Q: The target is an HTH hxlR-type domain-containing protein from Bacteroidota: MKNAKQFRSTCPLARGLDILGDKWTLLILRDIHAFGKTTYKELSQMPEKIATNTLADRLEKLTSIGLLTKTRSTKNKLVFHYHCTEKAEDLVPMIESFSKWSLKYLCEESEHADFEQVMEPVNQH

The starting design is a 66-residue minibinder: SQEEIKEKAEEMEERIKEARGSARERALARGFSEDEAKEKADHFFAFLMFLIRLLIMRLEKALAQQ

The two are predicted to dock like this:
Amino acid sequence: MKNAKQFRSTCPLARGLDILGDKWTLLILRDIHAFGKTTYKELSQMPEKIATNTLADRLEKLTSIGLLTKTRSTKNKLVFHYHCTEKAEDLVPMIESFSKWSLKYLCEESEHADFEQVMEPVNQH
Amino acid sequence: SQEEIKEKAEEMEERIKEARGSARERALARGFSEDEAKEKADHFFAFLMFLIRLLIMRLEKALAQQ
């Protein structure tokens, strides 16, 4: 029984990256949590254009490690609904911080201005 | 107060709608199609809504602990 945990090392940051460190996992979580998507079809339509086999593999992985639940639709038995678990919800603060870093350093000036305008009511505390 | 948090959230949501409209118009002016401009605006500003929801939840939790 080799490396049953499939982790590259014992470092907690590295373990997190082994689970979350691909181009798609955090976007899938974004779409389920922020956009309210629950089905494969909805998720396949993300603007970053995820390949069908990649989406299927990621959804299976995320379900198996307990970040998503997968339940059969009562309206159409060919459809499954995916939802974030509490384990996935605990990632949201990190996703928020990562996204804010990206907003600060990787976005255009007009996008910064739009963000500041939206946030002004909170900043007026 | 809980009422103040709700008022801020509603104001921020209104501002998101305004910024989304402006961003869509800027993309159209740059020559993007209507579908492209809408998609760009919708995804960026849905992300801003995600951040606002998280902020509101934190403020409500902080208020409840007082």

What does the site look like?

A: It is mostly helical. The target offers nonpolar residues such as A34, F35, V92, F115 and V118, among charged ones such as D31, E96, K100, E111 and D114. All structures and binding effects here are computed, not measured.

Q: What does F44E, in the binder's second helix, do?

A: It is expected to hurt, so F44 stays. It trades an aromatic ring for a negative charge, but neither this mutant nor the start can be placed reliably on the target, so contacts offer no explanation.

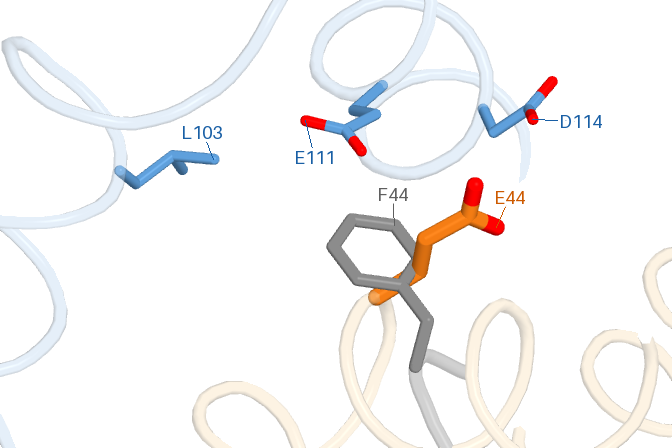
F44E near target L103, E111 and D114, with the old side chain gray, the new one orange and target residues blue. The close-ups each come from a single predicted structure, whose polar contacts are dashed; only those that persist from model to model count as bonds in the text.

Q: And S22R, in the first helix?

A: Predicted affinity increases. The binder now takes a defined position, with R22 forming a salt bridge to target D114 and a hydrogen bond to target Q117. Arginine probably supplies reach and charge that serine lacks. This mutant becomes the parent sequence, the best so far and the basis for comparison.

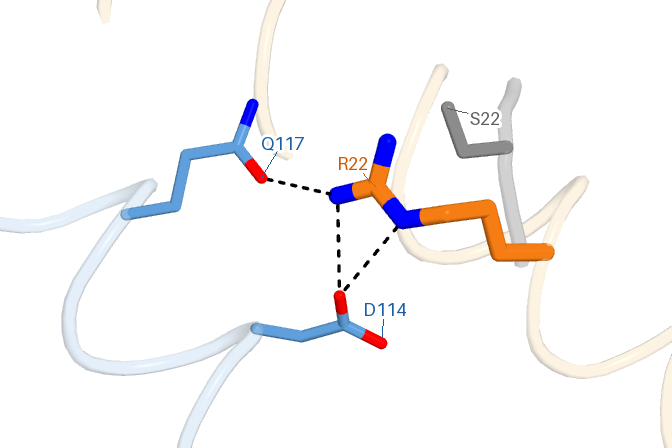
S22R with target D114 and Q117.

Q: What about R30K, further along that binder helix?

A: Predicted binding is essentially unchanged. Both side chains pair with target E108, suggesting that either positive group serves. The parent sequence keeps arginine.

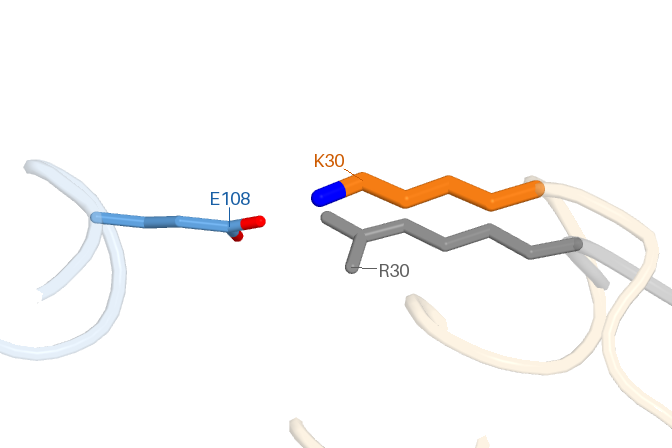
Binder R30K with target E108.

Q: Suppose F50L and L54R go into the second helix together?

A: That mutant is expected to be a far weaker binder and is dropped. In the parent sequence, F50 rests against target R30, A34, F35 and I95, and L54 against target V92 and E96. The mutant has no dependable placement. Shrinking one nonpolar side chain and charging another may spoil this patch, though their effects cannot be separated.

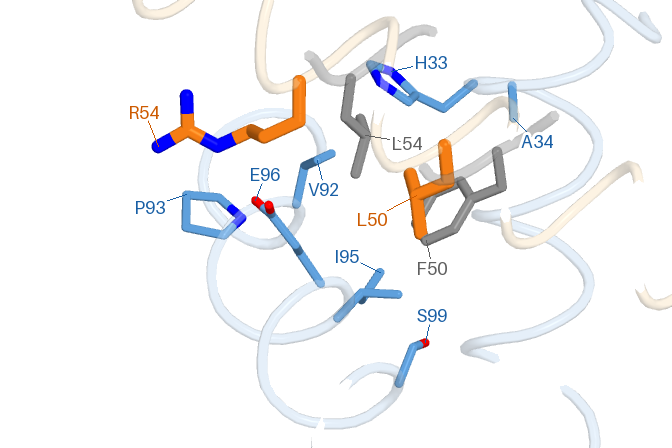
F50L and L54R with target residues including A34, V92, I95 and E96.

Q: How does R26L, in the first helix, fare?

A: Predicted affinity decreases sharply, so R26 stays. The arginine touches and hydrogen-bonds to target S110 and forms a salt bridge with target D114. Leucine can make neither polar interaction, which may be why the binder's position becomes uncertain.

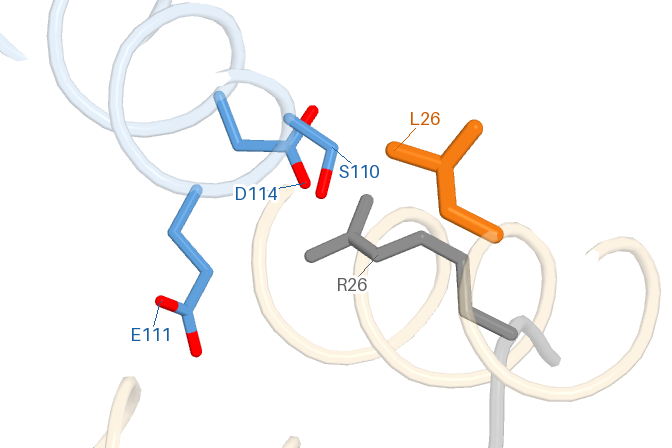
R26L with target S110, E111 and D114.

Q: What comes of F47M, in the second helix?

A: It is expected to make little difference, and F47 is retained. The ring lies against target S99 and L103, while methionine makes no consistent contact, so that packing apparently contributes little here.

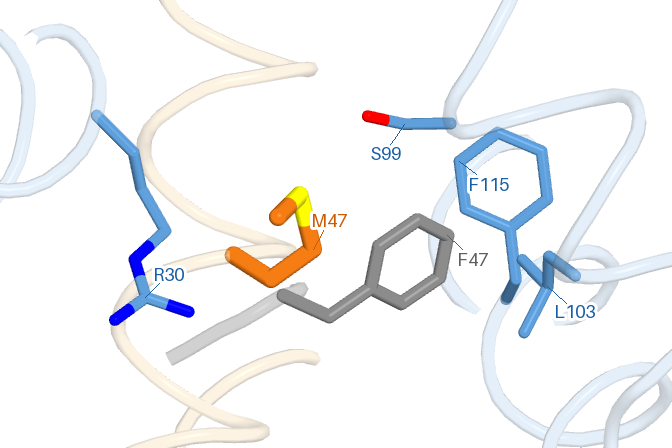
F47M with target R30, S99, L103 and F115.

Q: And R58M, toward the end of that helix?

A: It is a much poorer predicted binder and is set aside. Binder R58 forms a salt bridge with target E96, despite the positive target K100 nearby. With methionine, no reliable binding mode emerges, suggesting that the attraction outweighs the repulsion.

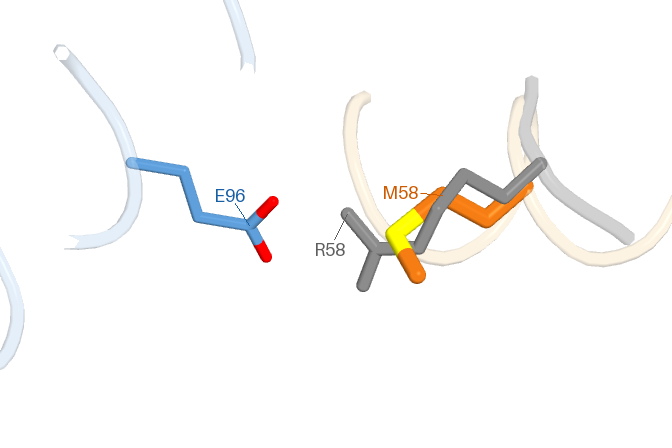
R58M, laid onto the parent sequence's pose, with target E96.

Q: What does A46Y do in the second helix?

A: It is expected to help greatly, and it joins the parent sequence. Alanine touches only target F35. Tyrosine lies against target R30, D31, F35 and P47 and hydrogen-bonds to target D31 and K37. Its ring probably fills space that alanine leaves open, while its hydroxyl suits the polar rim.

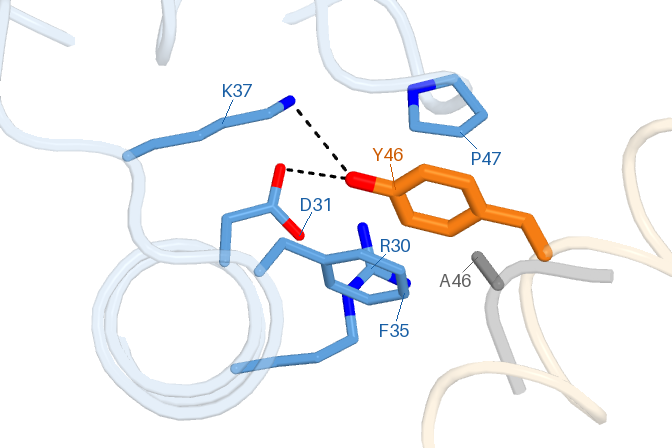
A46Y with target R30, D31, F35, K37 and P47.

Q: How about L51M with R53I, in the same helix?

A: The pair gives a better predicted binder, and both are carried forward. M51 keeps leucine's contact with target F115 and adds target K100. I53 touches target A34 and F35, as arginine does. Flexible methionine may fit more closely, and isoleucine may better suit a nonpolar surface, but neither can be credited alone. Elsewhere, binder R58 is no longer near target K100, while binder I52 and M57 lose their packing against target V118 and A34, respectively.

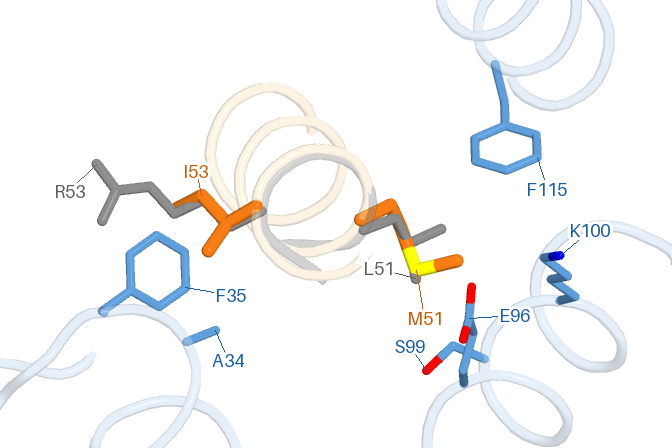
L51M and R53I with target residues including A34, F35, K100 and F115.

Q: What if that helix takes F44R and M51F?

A: Predicted affinity decreases steeply, and neither is kept. F44 lies against target E111 and D114. R44 still touches E111, hydrogen-bonds to target S110 and pairs with D114, but binder R26 loses those same bonds, so the arginines may compete. F51 adds target S99 to methionine's contacts. This mutant alone cannot show which substitution is responsible.

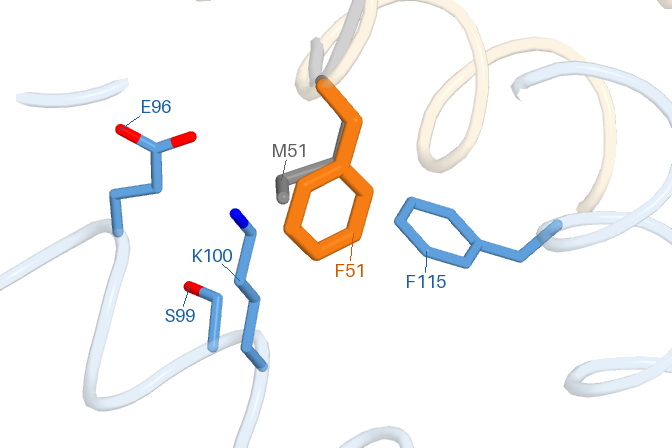
M51F, from the double mutant, with target E96, S99, K100 and F115.

Q: And F44R with I52W, also in the second helix?

A: Together they are expected to hurt, so the parent sequence stands. Where phenylalanine only packs, R44 forms salt bridges with target E111 and D114 and a hydrogen bond to target S110. I52 grazes target V118 and M119, and W52 only brushes M119. Binder K8, E11 and M12 lose interactions with target P121, while binder M12 and R15 gain others nearby. That rearrangement may be the cost, but it cannot be assigned to either substitution.

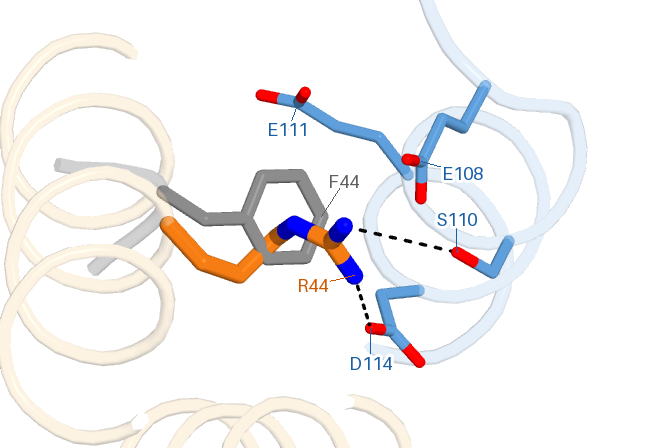
F44R with target E108, S110, E111 and D114.

Q: What happens with A19R, in the first helix?

A: The mutant is expected to be a weaker binder, so alanine stays. A19 sits against target D114. Arginine adds a salt bridge there and touches target Q117, but binder R15 loses its salt bridge to target E120, and packing shifts around target V118 and V122. The longer side chain may unsettle its neighbors.

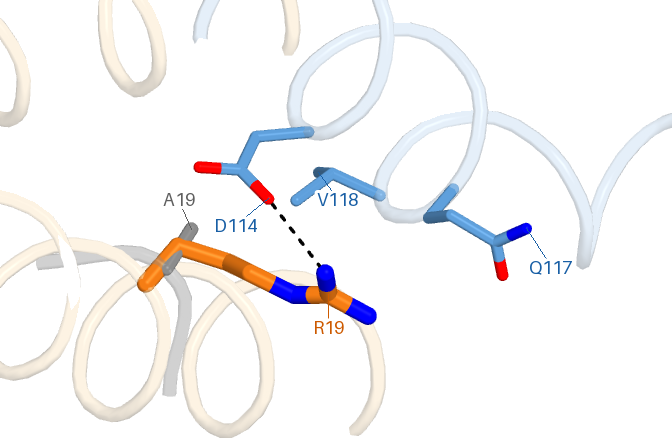
A19R with target D114, Q117 and V118.

Q: And I16W, a turn away?

A: Predicted affinity decreases, and I16 remains. Isoleucine rests on target V118, whereas tryptophan hardly touches it, and binder M12 shifts from V118 to target M119. The large ring probably fits this spot poorly.

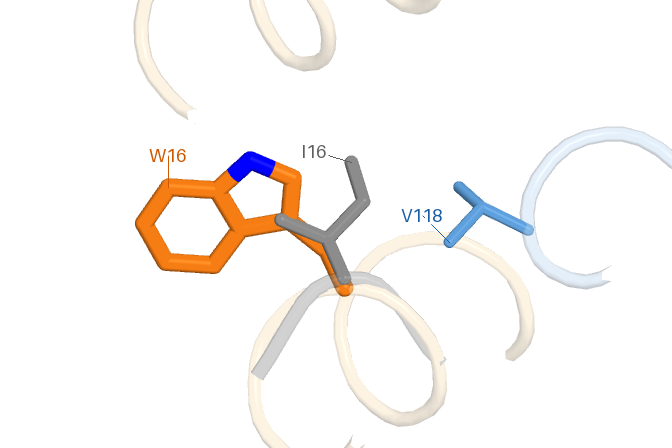
I16W with target V118.

Q: What does M51F do by itself?

A: It is expected to hurt badly, so M51 stays. Phenylalanine keeps contact with target K100 and F115 and adds target E96 and S99, so the contacts alone do not explain the result. A rigid ring may crowd a space that accepts leucine or methionine. This substitution could also account for the drop when it is paired with F44R.

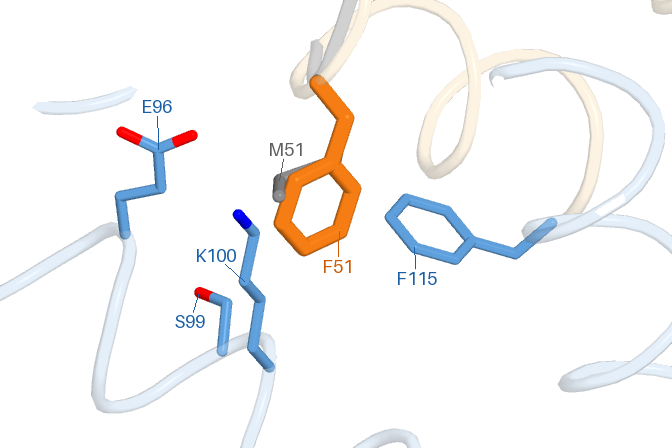
M51F alone with target E96, S99, K100 and F115.

Q: How does Y46R, in the second helix, compare?

A: It is a poorer predicted binder, and tyrosine is kept. Arginine still touches target F35 and P47 and forms a salt bridge with target D31. However, it loses the hydrogen bond to target K37 and brings positive charge close to target R30 and K37. A neutral, polar ring seems better suited to these mixed charges.

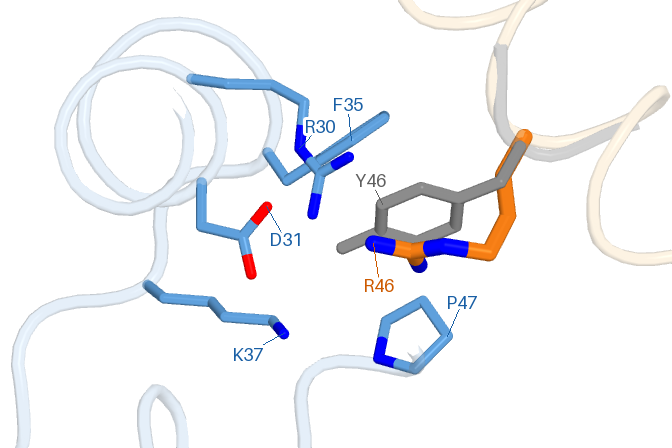
Y46R with target R30, D31, F35, K37 and P47.

Q: What about E11I in the first helix with L55A in the second?

A: This mutant is expected to be a stronger binder, and both substitutions are kept. I11 touches target P121, as glutamate does. A55 keeps leucine's contact with target V122 but loses target M119. Binder M12, F47 and F50 gain contacts with target M119, F115 and I95, respectively, while binder K8 loses target V122. Isoleucine may suit the proline ring, or alanine may let the helices settle closer, but neither effect is isolated.

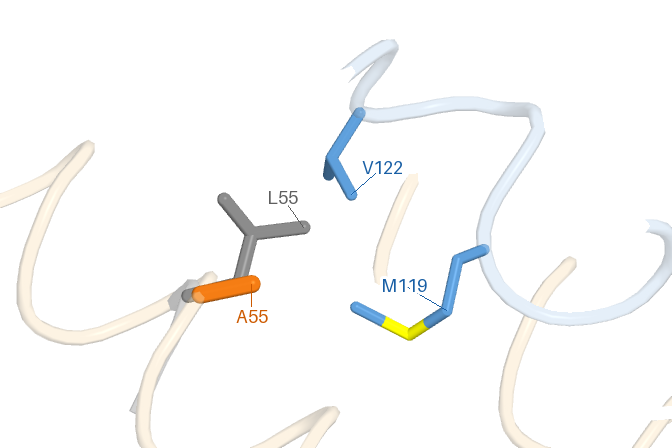
L55A with target M119 and V122.

Q: Which sequence comes out best overall?

A: The one carrying E11I, S22R, A46Y, L51M, R53I and L55A, a far better predicted binder than the start: SQEEIKEKAEIMEERIKEARGRARERALARGFSEDEAKEKADHFFYFLMFMIILAIMRLEKALAQQ

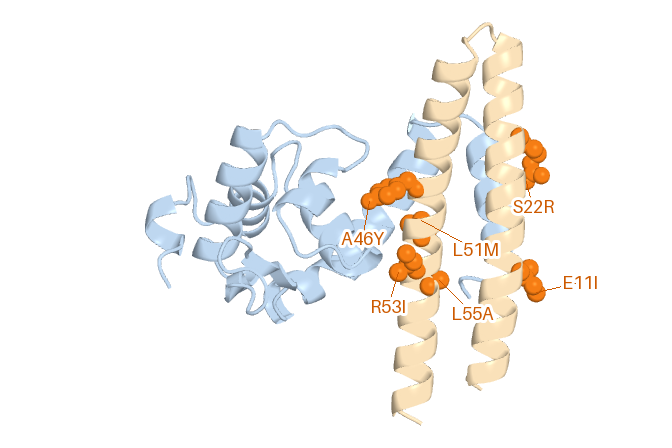
The final complex, with the target pale blue, the binder pale orange and side chains that differ from the start as orange spheres.

Q: So what does this target want from a binder?

A: On the binder's first helix, the predictions favor arginines at 22 and 26 facing target D114, with arginine or lysine at 30 for target E108. On the second, they favor tyrosine at 46 between target F35 and its polar neighbors, and arginine at 58 for target E96. Nonpolar F50, M51, I53 and L54 cover target A34, F35, V92 and F115, although their support, like that for binder I11 and A55, comes mainly from paired substitutions.

The predictions disfavor replacing the binder's arginine at 26 or 58 with a nonpolar residue, or placing glutamate at 44 or arginine at 46. They also argue against extra bulk at 16, 19 and 51, even where the larger side chain makes new contacts.